Client: The target is a general odorant-binding protein 19d-like from Staphylinoidea.

Target sequence: MHYFTFVYVLVIATLASVQAEDNKVSKEKLREAAMIIVNDCKEKEGASDEDIAALKEHKLPKSEKGLCMIQCLYNTIKIMKDGKFNKAGAIEVSSQALKGDEAKLTKMKEVMNECEKEIGETTGCQVAKLITECIAKHGKEFGITIPHMKSM

Starting minibinder: DDDEIIEKIMKQIIKLILIFLLFYLFNDDEISDEIFERFSDQISKYLKMFAKVLRRRRRRRRRRRRRRRR

Predicted starting complex, target first:
């Protein structure tokens, strides 16, 4: 049977207005849709407005609940599973993001292998921070810049 | 059948939105009109497929109701 959260229906409804005009989805509409999902994770994990403000400044939240919010997002796209780094899911996300660039994808798979070694079986919301920092560290070798690194 | 297809499309749209969000939030400068355009194109394609499947499901449900009446 199909289980859809109310949030996913709201996201689709937000984007559906674009189709009536036969236009591409704008940056503003994508941001709105994304913020619906982020706010759902904020509410579920009890994160604060300060944690949201950090994301808008391209920084990781410093609070534990803010990192739990990031874990919620990573769980949704399967970068994390059961409180742990999920290498297979991270590779799948990279495949979607780097479709058509096999050289970068191969290097990103190497990054995910290194991050699995560094993070291991560590569990909890802090893993969301470890994942972000590890990918940023090794991703620099491939010309990928992650602005949240301002505080790393 | 159509319900399963709709669910898969919705999940893919959510996934693409979150991947875009991660790039947008963490790649401030030169946000990548290329990256935006790629995700916008892919999401728009899935939204069009979503609309087509919904119209097909609606037509099939109306035809089933008409046949049951007479």
């Amino acid at each position: 049977m199909h289980y859809f959260t109310f949030v996913y229906v709201l996201v689709i409804a937000t984007l559906a207005s674009v189709q009536a005009e036969d236009n591409k989805v704008s940056k503003e509409k994508l941001r709105e849709a994304a913020m619906i999902i982020v706010n759902d994770c904020k509410e579920k994990e009890g994160a604060s407005d300060e944690d949201i403000a950090a994301l808008k400044e391209h920084k990781l939240p410093k609070s534990e609940k803010g990192l739990c919010m990031i874990q919620c997002l990573y769980n949704t796209i399967k970068i994390m599973k059961d409180g742990k780094f999920n290498k297979a899911g991270a590779i799948e996300v990279s495949s979607q993001a780097l479709k058509g660039d096999e050289a970068k994808l191969t290097k990103m798979k190497e990054v995910m292998n290194e991050c699995e070694k560094e993070i291991g079986e560590t569990t909890g919301c802090q893993v969301a921070k470890l994942i972000t920092e590890c990918i940023a560290k090794h991703g620099k070798e491939f010309g990928i810049t992650i602005p949240h690194m301002k505080s790393m | 059948d159509d319900d399963e297809i709709i669910e898969k499309i919705m999940k893919q749209i959510i996934k693409l939105i979150l991947i875009f969000l991660l790039f947008y939030l963490f790649n401030d400068d030169e946000i990548s009109d290329e990256i935006f355009e790629r995700f916008s194109d892919q999401i728009s394609k899935y939204l069009k497929m979503f609309a087509k499947v919904l119209r097909r499901r609606r037509r099939r449900r109306r035809r089933r109701r008409r046949r049951r009446r007479r």

Consultant: Every structure and effect on binding here is a model's prediction, plausible perhaps, but never measured.

Client: What about Q12S with I17M? Binder Q12 hydrogen-bonds to target Q96, and binder I17 rests against target A33 and A34.

Consultant: The pair is predicted to be neutral, so the starting design remains the template, our best so far. S12 loses the hydrogen bond, while M17 also reaches target V11 and L30. The bond may be dispensable, or the effects may cancel.

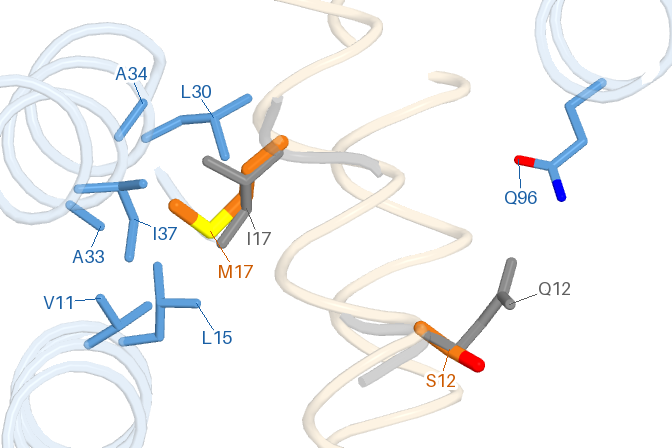
I17M and Q12S near target A33, A34 and Q96, with old side chains gray, new ones orange and target residues blue. Each close-up shows one of several predicted models, with close polar atoms joined by dashes; only those that persist from model to model count as bonds in the text.

Client: And D28G with F36Y? Loop residue D28 grazes target H58 and K150; F36, in helix 2, lies against target S26, K27 and L30.

Consultant: These are predicted to be tolerated, without gain. G28 still grazes H58. Y36 hydrogen-bonds to the target's V25 backbone, but binder D41 and I43 lose contacts, possibly offsetting that.

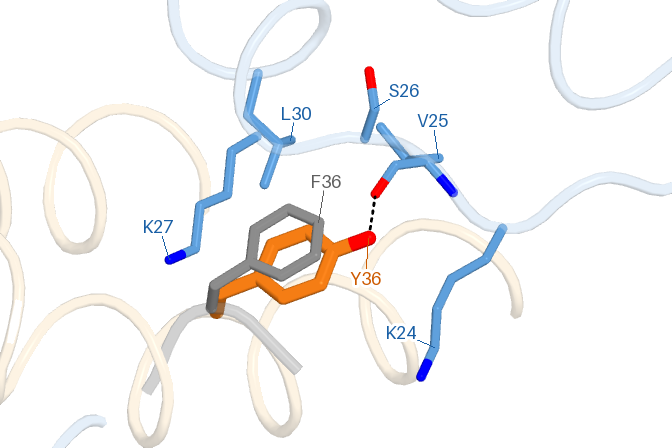
F36Y beside target V25, S26, K27 and L30.

Client: Suppose that same F36 changes through F36W, alongside E4Q, where E4 has no lasting target contact?

Consultant: Affinity is expected to stay level. Q4 makes no lasting contact either, and W36 adds target V25. The site seems to accept various aromatic rings.

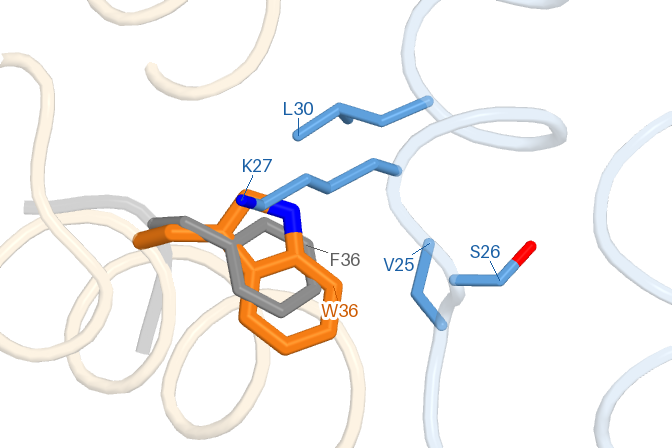
F36W with target V25, S26, K27 and L30.

Client: What of M10Q, N27G, D28G and F36Y together? Binder M10 touches target Y8 and I12, and binder N27 touches target P147.

Consultant: Again the variant is predicted to be neutral. Q10 keeps only Y8, the glycines merely brush the target, and Y36 hydrogen-bonds to the target backbone at V25 and K27. The loop side chains probably contribute little.

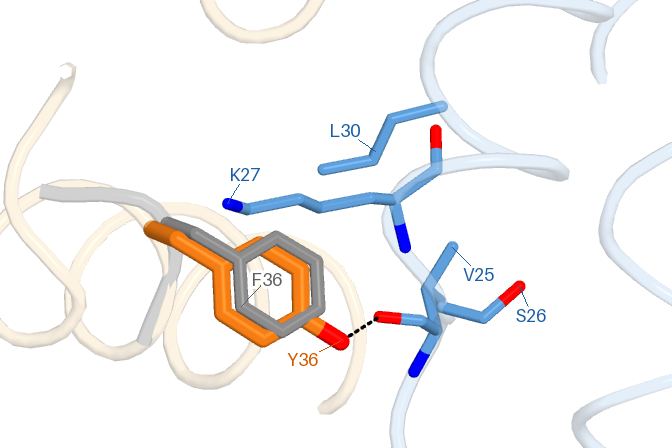
F36Y next to target V25, K27 and L30.

Client: How does S40Q fare? Binder S40 hydrogen-bonds to the backbone of target V25.

Consultant: It is neither superior nor inferior by the score. Q40 keeps that bond and leans on target K24 and V25, but salt bridges to target K24 and K27 disappear, perhaps making an even trade.

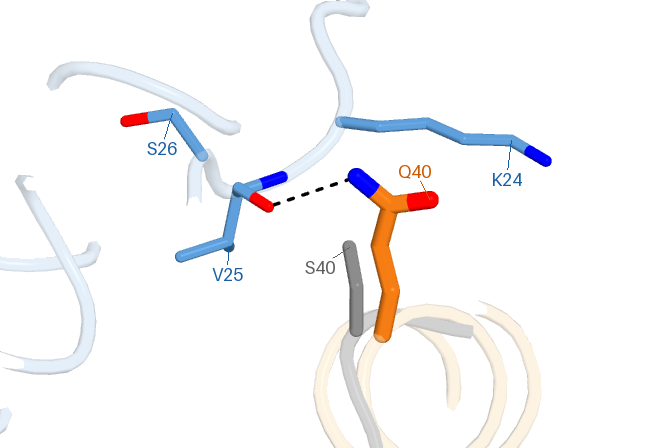
S40Q near target K24, V25 and S26.

Client: And F23M? Binder F23, in helix 1, sits against target A97.

Consultant: That is predicted to improve binding and becomes the template. M23 still touches A97, and binder R38 gains a hydrogen bond to the target's Q96 backbone. Flexible methionine may fit more easily than a rigid ring, though the contacts barely explain the gain.

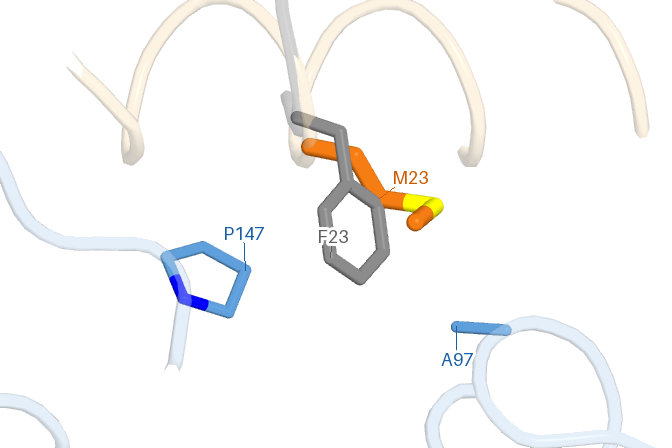
F23M with target A97 and P147.

Client: What about R38F with D41Q? R38 hydrogen-bonds to the target backbone at Q96 and A97, and D41 forms a salt bridge with target K24.

Consultant: The combination is predicted to be neutral. Those polar links vanish, and F38 lies against target K99. Either they matter little or the ring compensates.

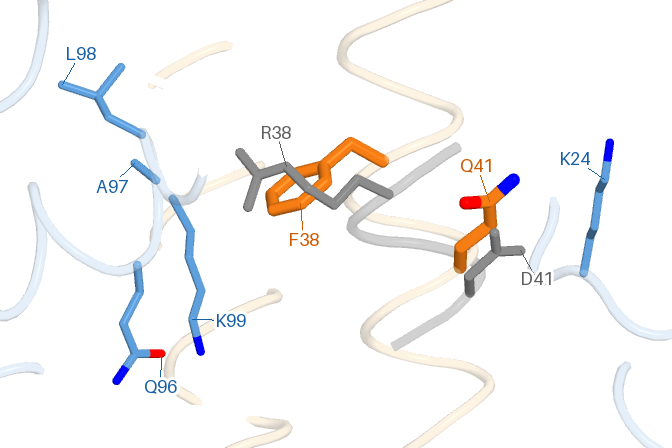
R38F and D41Q near target K24, Q96, A97 and K99.

Client: And M10E? In this template, M10 contacts target F4, Y8 and I12.

Consultant: No real shift in affinity is expected. E10 retains only Y8. Since even a charge is accepted, the position probably lies at the interface's rim.

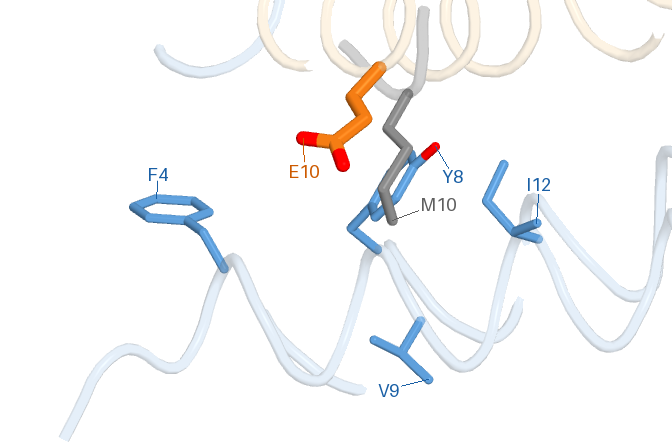
M10E beside target F4, Y8 and I12.

Client: Consider K11N, L18W, I31Y and L47Q. K11 touches target Y8, and L18 nestles against target I37, T76 and I77. I31 grazes target K27, while L47 meets target L15 and Q19.

Consultant: This set is predicted to be severely damaging, and the model cannot place the binder reliably. Tryptophan may overcrowd the site around position 18, and glutamine may poorly replace a hydrophobic contact, but no single change can be blamed.

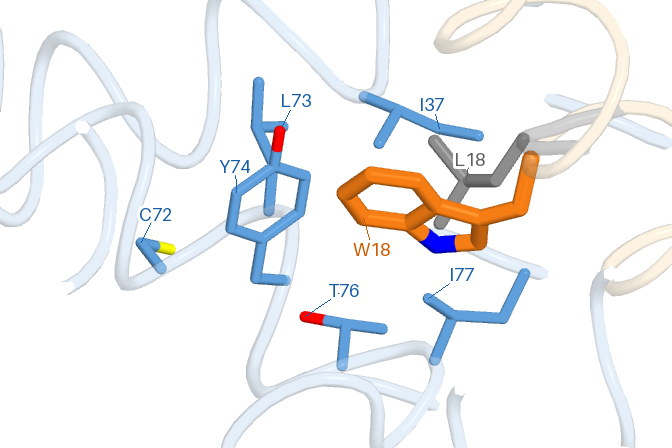
L18W among target I37, L73, T76 and I77.

Client: What about L22N with F26M? L22 rests on target Y74. F26 contacts target T132, P147, H148 and M149, with a backbone hydrogen bond to H148.

Consultant: They are expected to reduce affinity sharply. N22 hydrogen-bonds to Y74, but M26 swaps all those contacts for target I135. One hydrogen bond probably cannot repay so much lost nonpolar packing, though the two changes aren't separated.

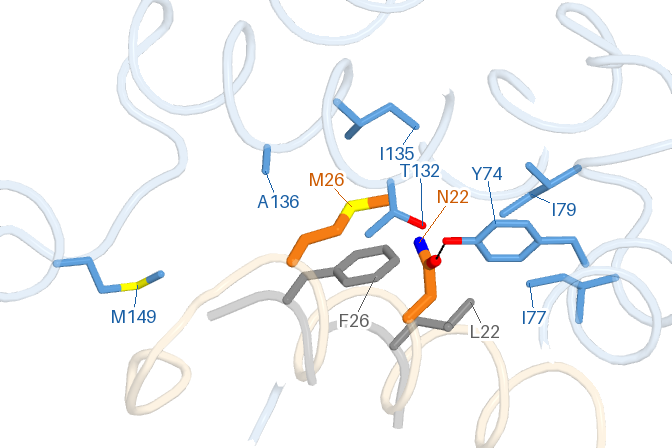
L22N and F26M with target Y74, T132, I135 and M149.

Client: And Q12E, I19L, F39W and L47F? Q12 now grazes target Q96, I19 touches target V93, Q96 and A97, F39 touches A97, and L47 meets target L15 and Q19.

Consultant: The variant is far inferior by the score, with no trustworthy binding arrangement. Larger rings or the reshaped side chain at 19 might disrupt the fit, but there are no dependable contacts to show it.

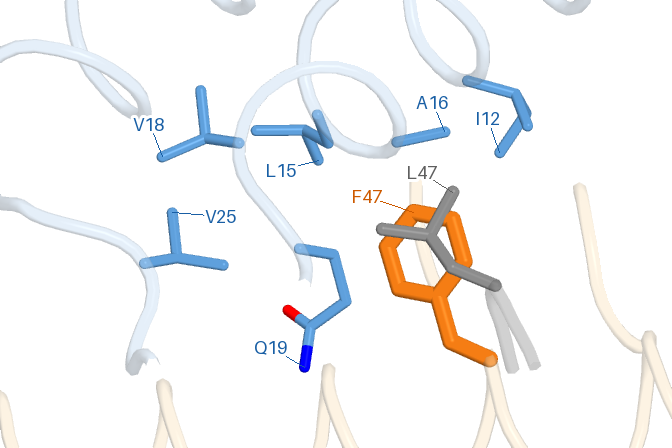
L47F near target I12, L15 and Q19.

Client: How about L21Y? Binder L21 lies against target A34.

Consultant: It is predicted to be beneficial and joins M23 in the template. Y21 covers target A34, M35 and V38, and binder L18 and I19 gain target L73 and I77, respectively. The ring likely fills space leucine left empty, outweighing the lost salt bridge between binder K15 and target E92.

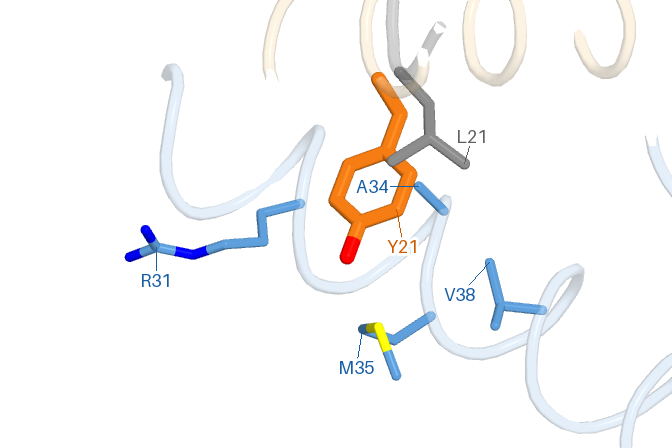
L21Y against target R31, A34, M35 and V38.

Client: Take I13E, F20I, F26I and K48F. I13 touches target I12, F20 touches target L30, and K48 grazes target Q19. F26 now contacts target L55, L60, P147 and M149, and the H148 backbone.

Consultant: These are predicted to impair binding greatly, leaving the binder's placement uncertain. Putting a charge on a hydrophobic contact and removing two interface rings are plausible causes, which this variant cannot tell apart.

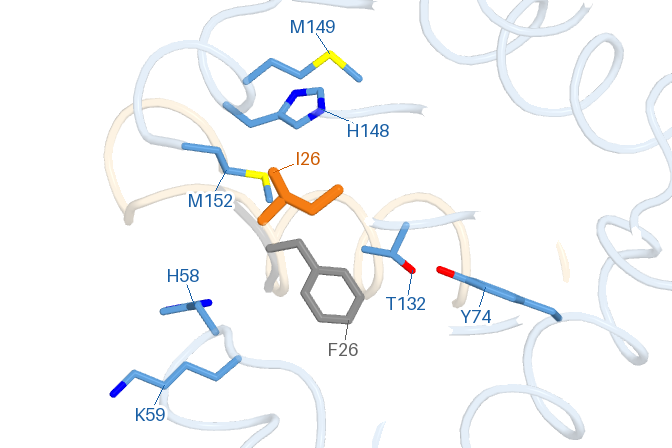
F26I with target H58, Y74, T132, H148 and M149.

Client: What of I14V, D28G, E37D and D41N? I14 contacts target Y8, V11 and I37, D28 touches target K150, and E37 and D41 both pair with target K24.

Consultant: Together they are predicted to be neutral. V14 keeps all three partners, G28 skims target H58 and P147, and D37 holds the salt bridge while N41 lets go. One acid near K24 may suffice.

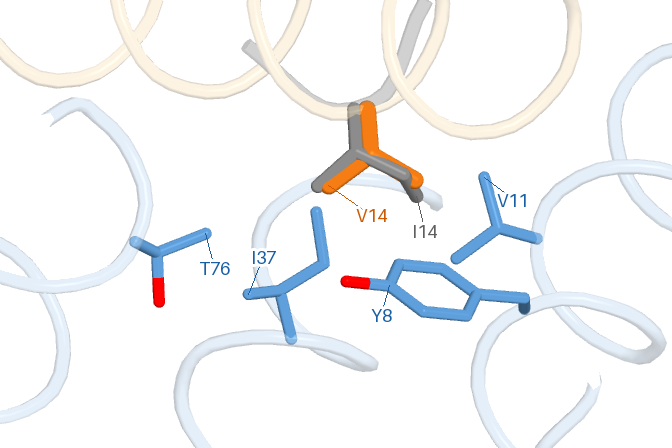
I14V among target Y8, V11, I37 and T76.

Client: And D29G with R38W? Loop residue D29 has no lasting target contact, and R38 hydrogen-bonds to the target's A97 backbone.

Consultant: The pair is expected to enhance affinity, so both enter the template. W38 lies on target Q96 and K99, G29 brushes target H58, and binder Y24 gains packing against target R31. The broad ring or a more flexible loop could be responsible.

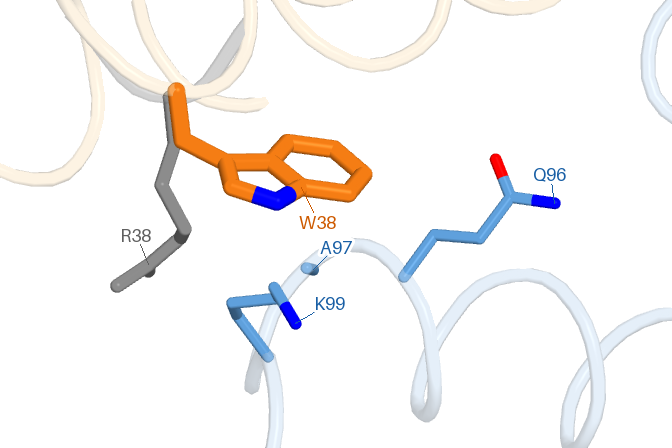
R38W beside target Q96, A97 and K99.

Client: What if M10E comes with W38R? M10 now touches just target Y8, and W38 touches target Q96 and K99.

Consultant: That is predicted to be tolerated, leaving the template unchanged. E10 keeps Y8, and R38 hydrogen-bonds to the target backbone at Q96 and A97. Arginine seems a workable alternative, which cautions against crediting tryptophan alone for the previous gain.

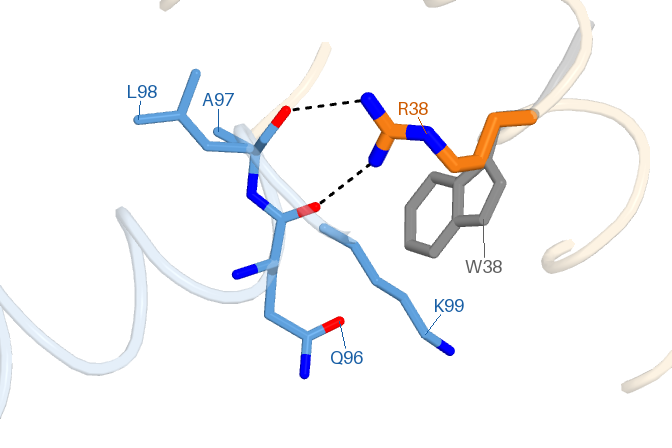
W38R with target Q96, A97 and K99.

Client: And I14V by itself, against target Y8, V11 and I37?

Consultant: By the score, it ties with the template. V14 preserves all three contacts, so isoleucine's extra carbon appears unnecessary.

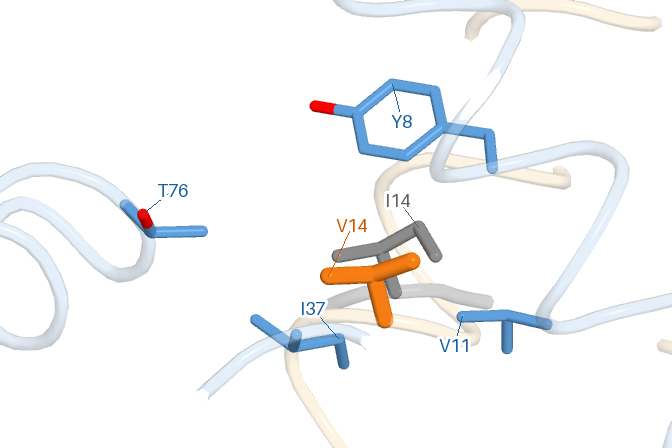
I14V near target Y8, V11 and I37.

Client: What about D3E, I17V, F20Y and F36Y? D3 has no lasting contact, and I17 touches target A33, A34 and I37. F20 touches target L30, and F36 target S26, K27 and L30.

Consultant: This variant is predicted to be advantageous and becomes the template. E3 stays free, V17 adds target L15, and Y20 keeps L30. Y36 hydrogen-bonds to the target's V25 backbone, and binder S44 to that of target N23. Helix 2 may sit more snugly, but earlier variants containing F36Y were neutral, and no change is isolated here.

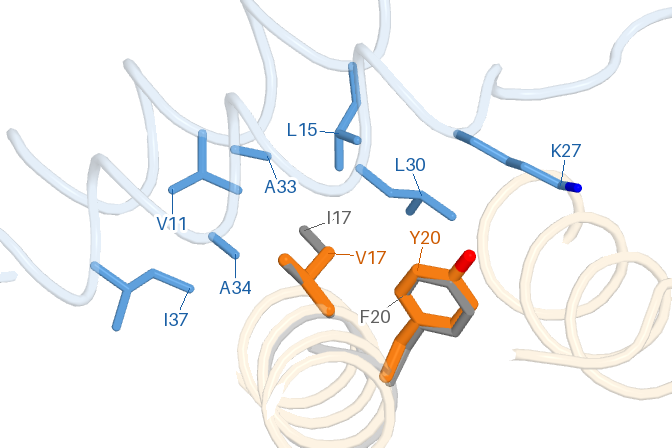
I17V and F20Y with target L15, L30, A33, A34 and I37.

Client: Which design is best overall?

Consultant: That one, carrying D3E, I17V, F20Y, L21Y, F23M, D29G, F36Y and R38W. It is far superior to the start by the score, with a confidently modelled interface.

Final sequence: DDEEIIEKIMKQIIKLVLIYYLMYLFNDGEISDEIYEWFSDQISKYLKMFAKVLRRRRRRRRRRRRRRRR

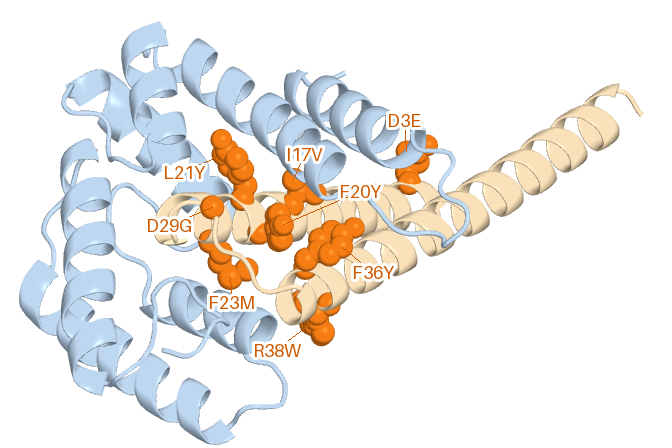
The final complex, target pale blue and binder pale orange, with side chains that differ from the start as orange spheres.

Client: So what does this target want from a binder?

Consultant: The predictions favor a largely hydrophobic face on helix 1. That means branched aliphatic residues at 14 and 17 near target I37, L18 and I19 against target I77, L22 on target Y74, and F26 by target T132 and P147. The clearest individual gains are tyrosine at 21, covering target A34, M35 and V38, and methionine at 23, which ends up against target P147 and H148.

Aromatic rings at 20 and 36 suit target L30, while 38 accepts tryptophan or arginine near target Q96. Binder positions 10, 28 and 41 look forgiving, and extra hydrogen bonds do not reliably improve predicted binding.

The predictions argue against polar replacements at 13, 22 or 47, extra bulk at 18, 39 or 47, and losing the ring at 26. Each warning comes from combined changes, so the individual culprits remain uncertain.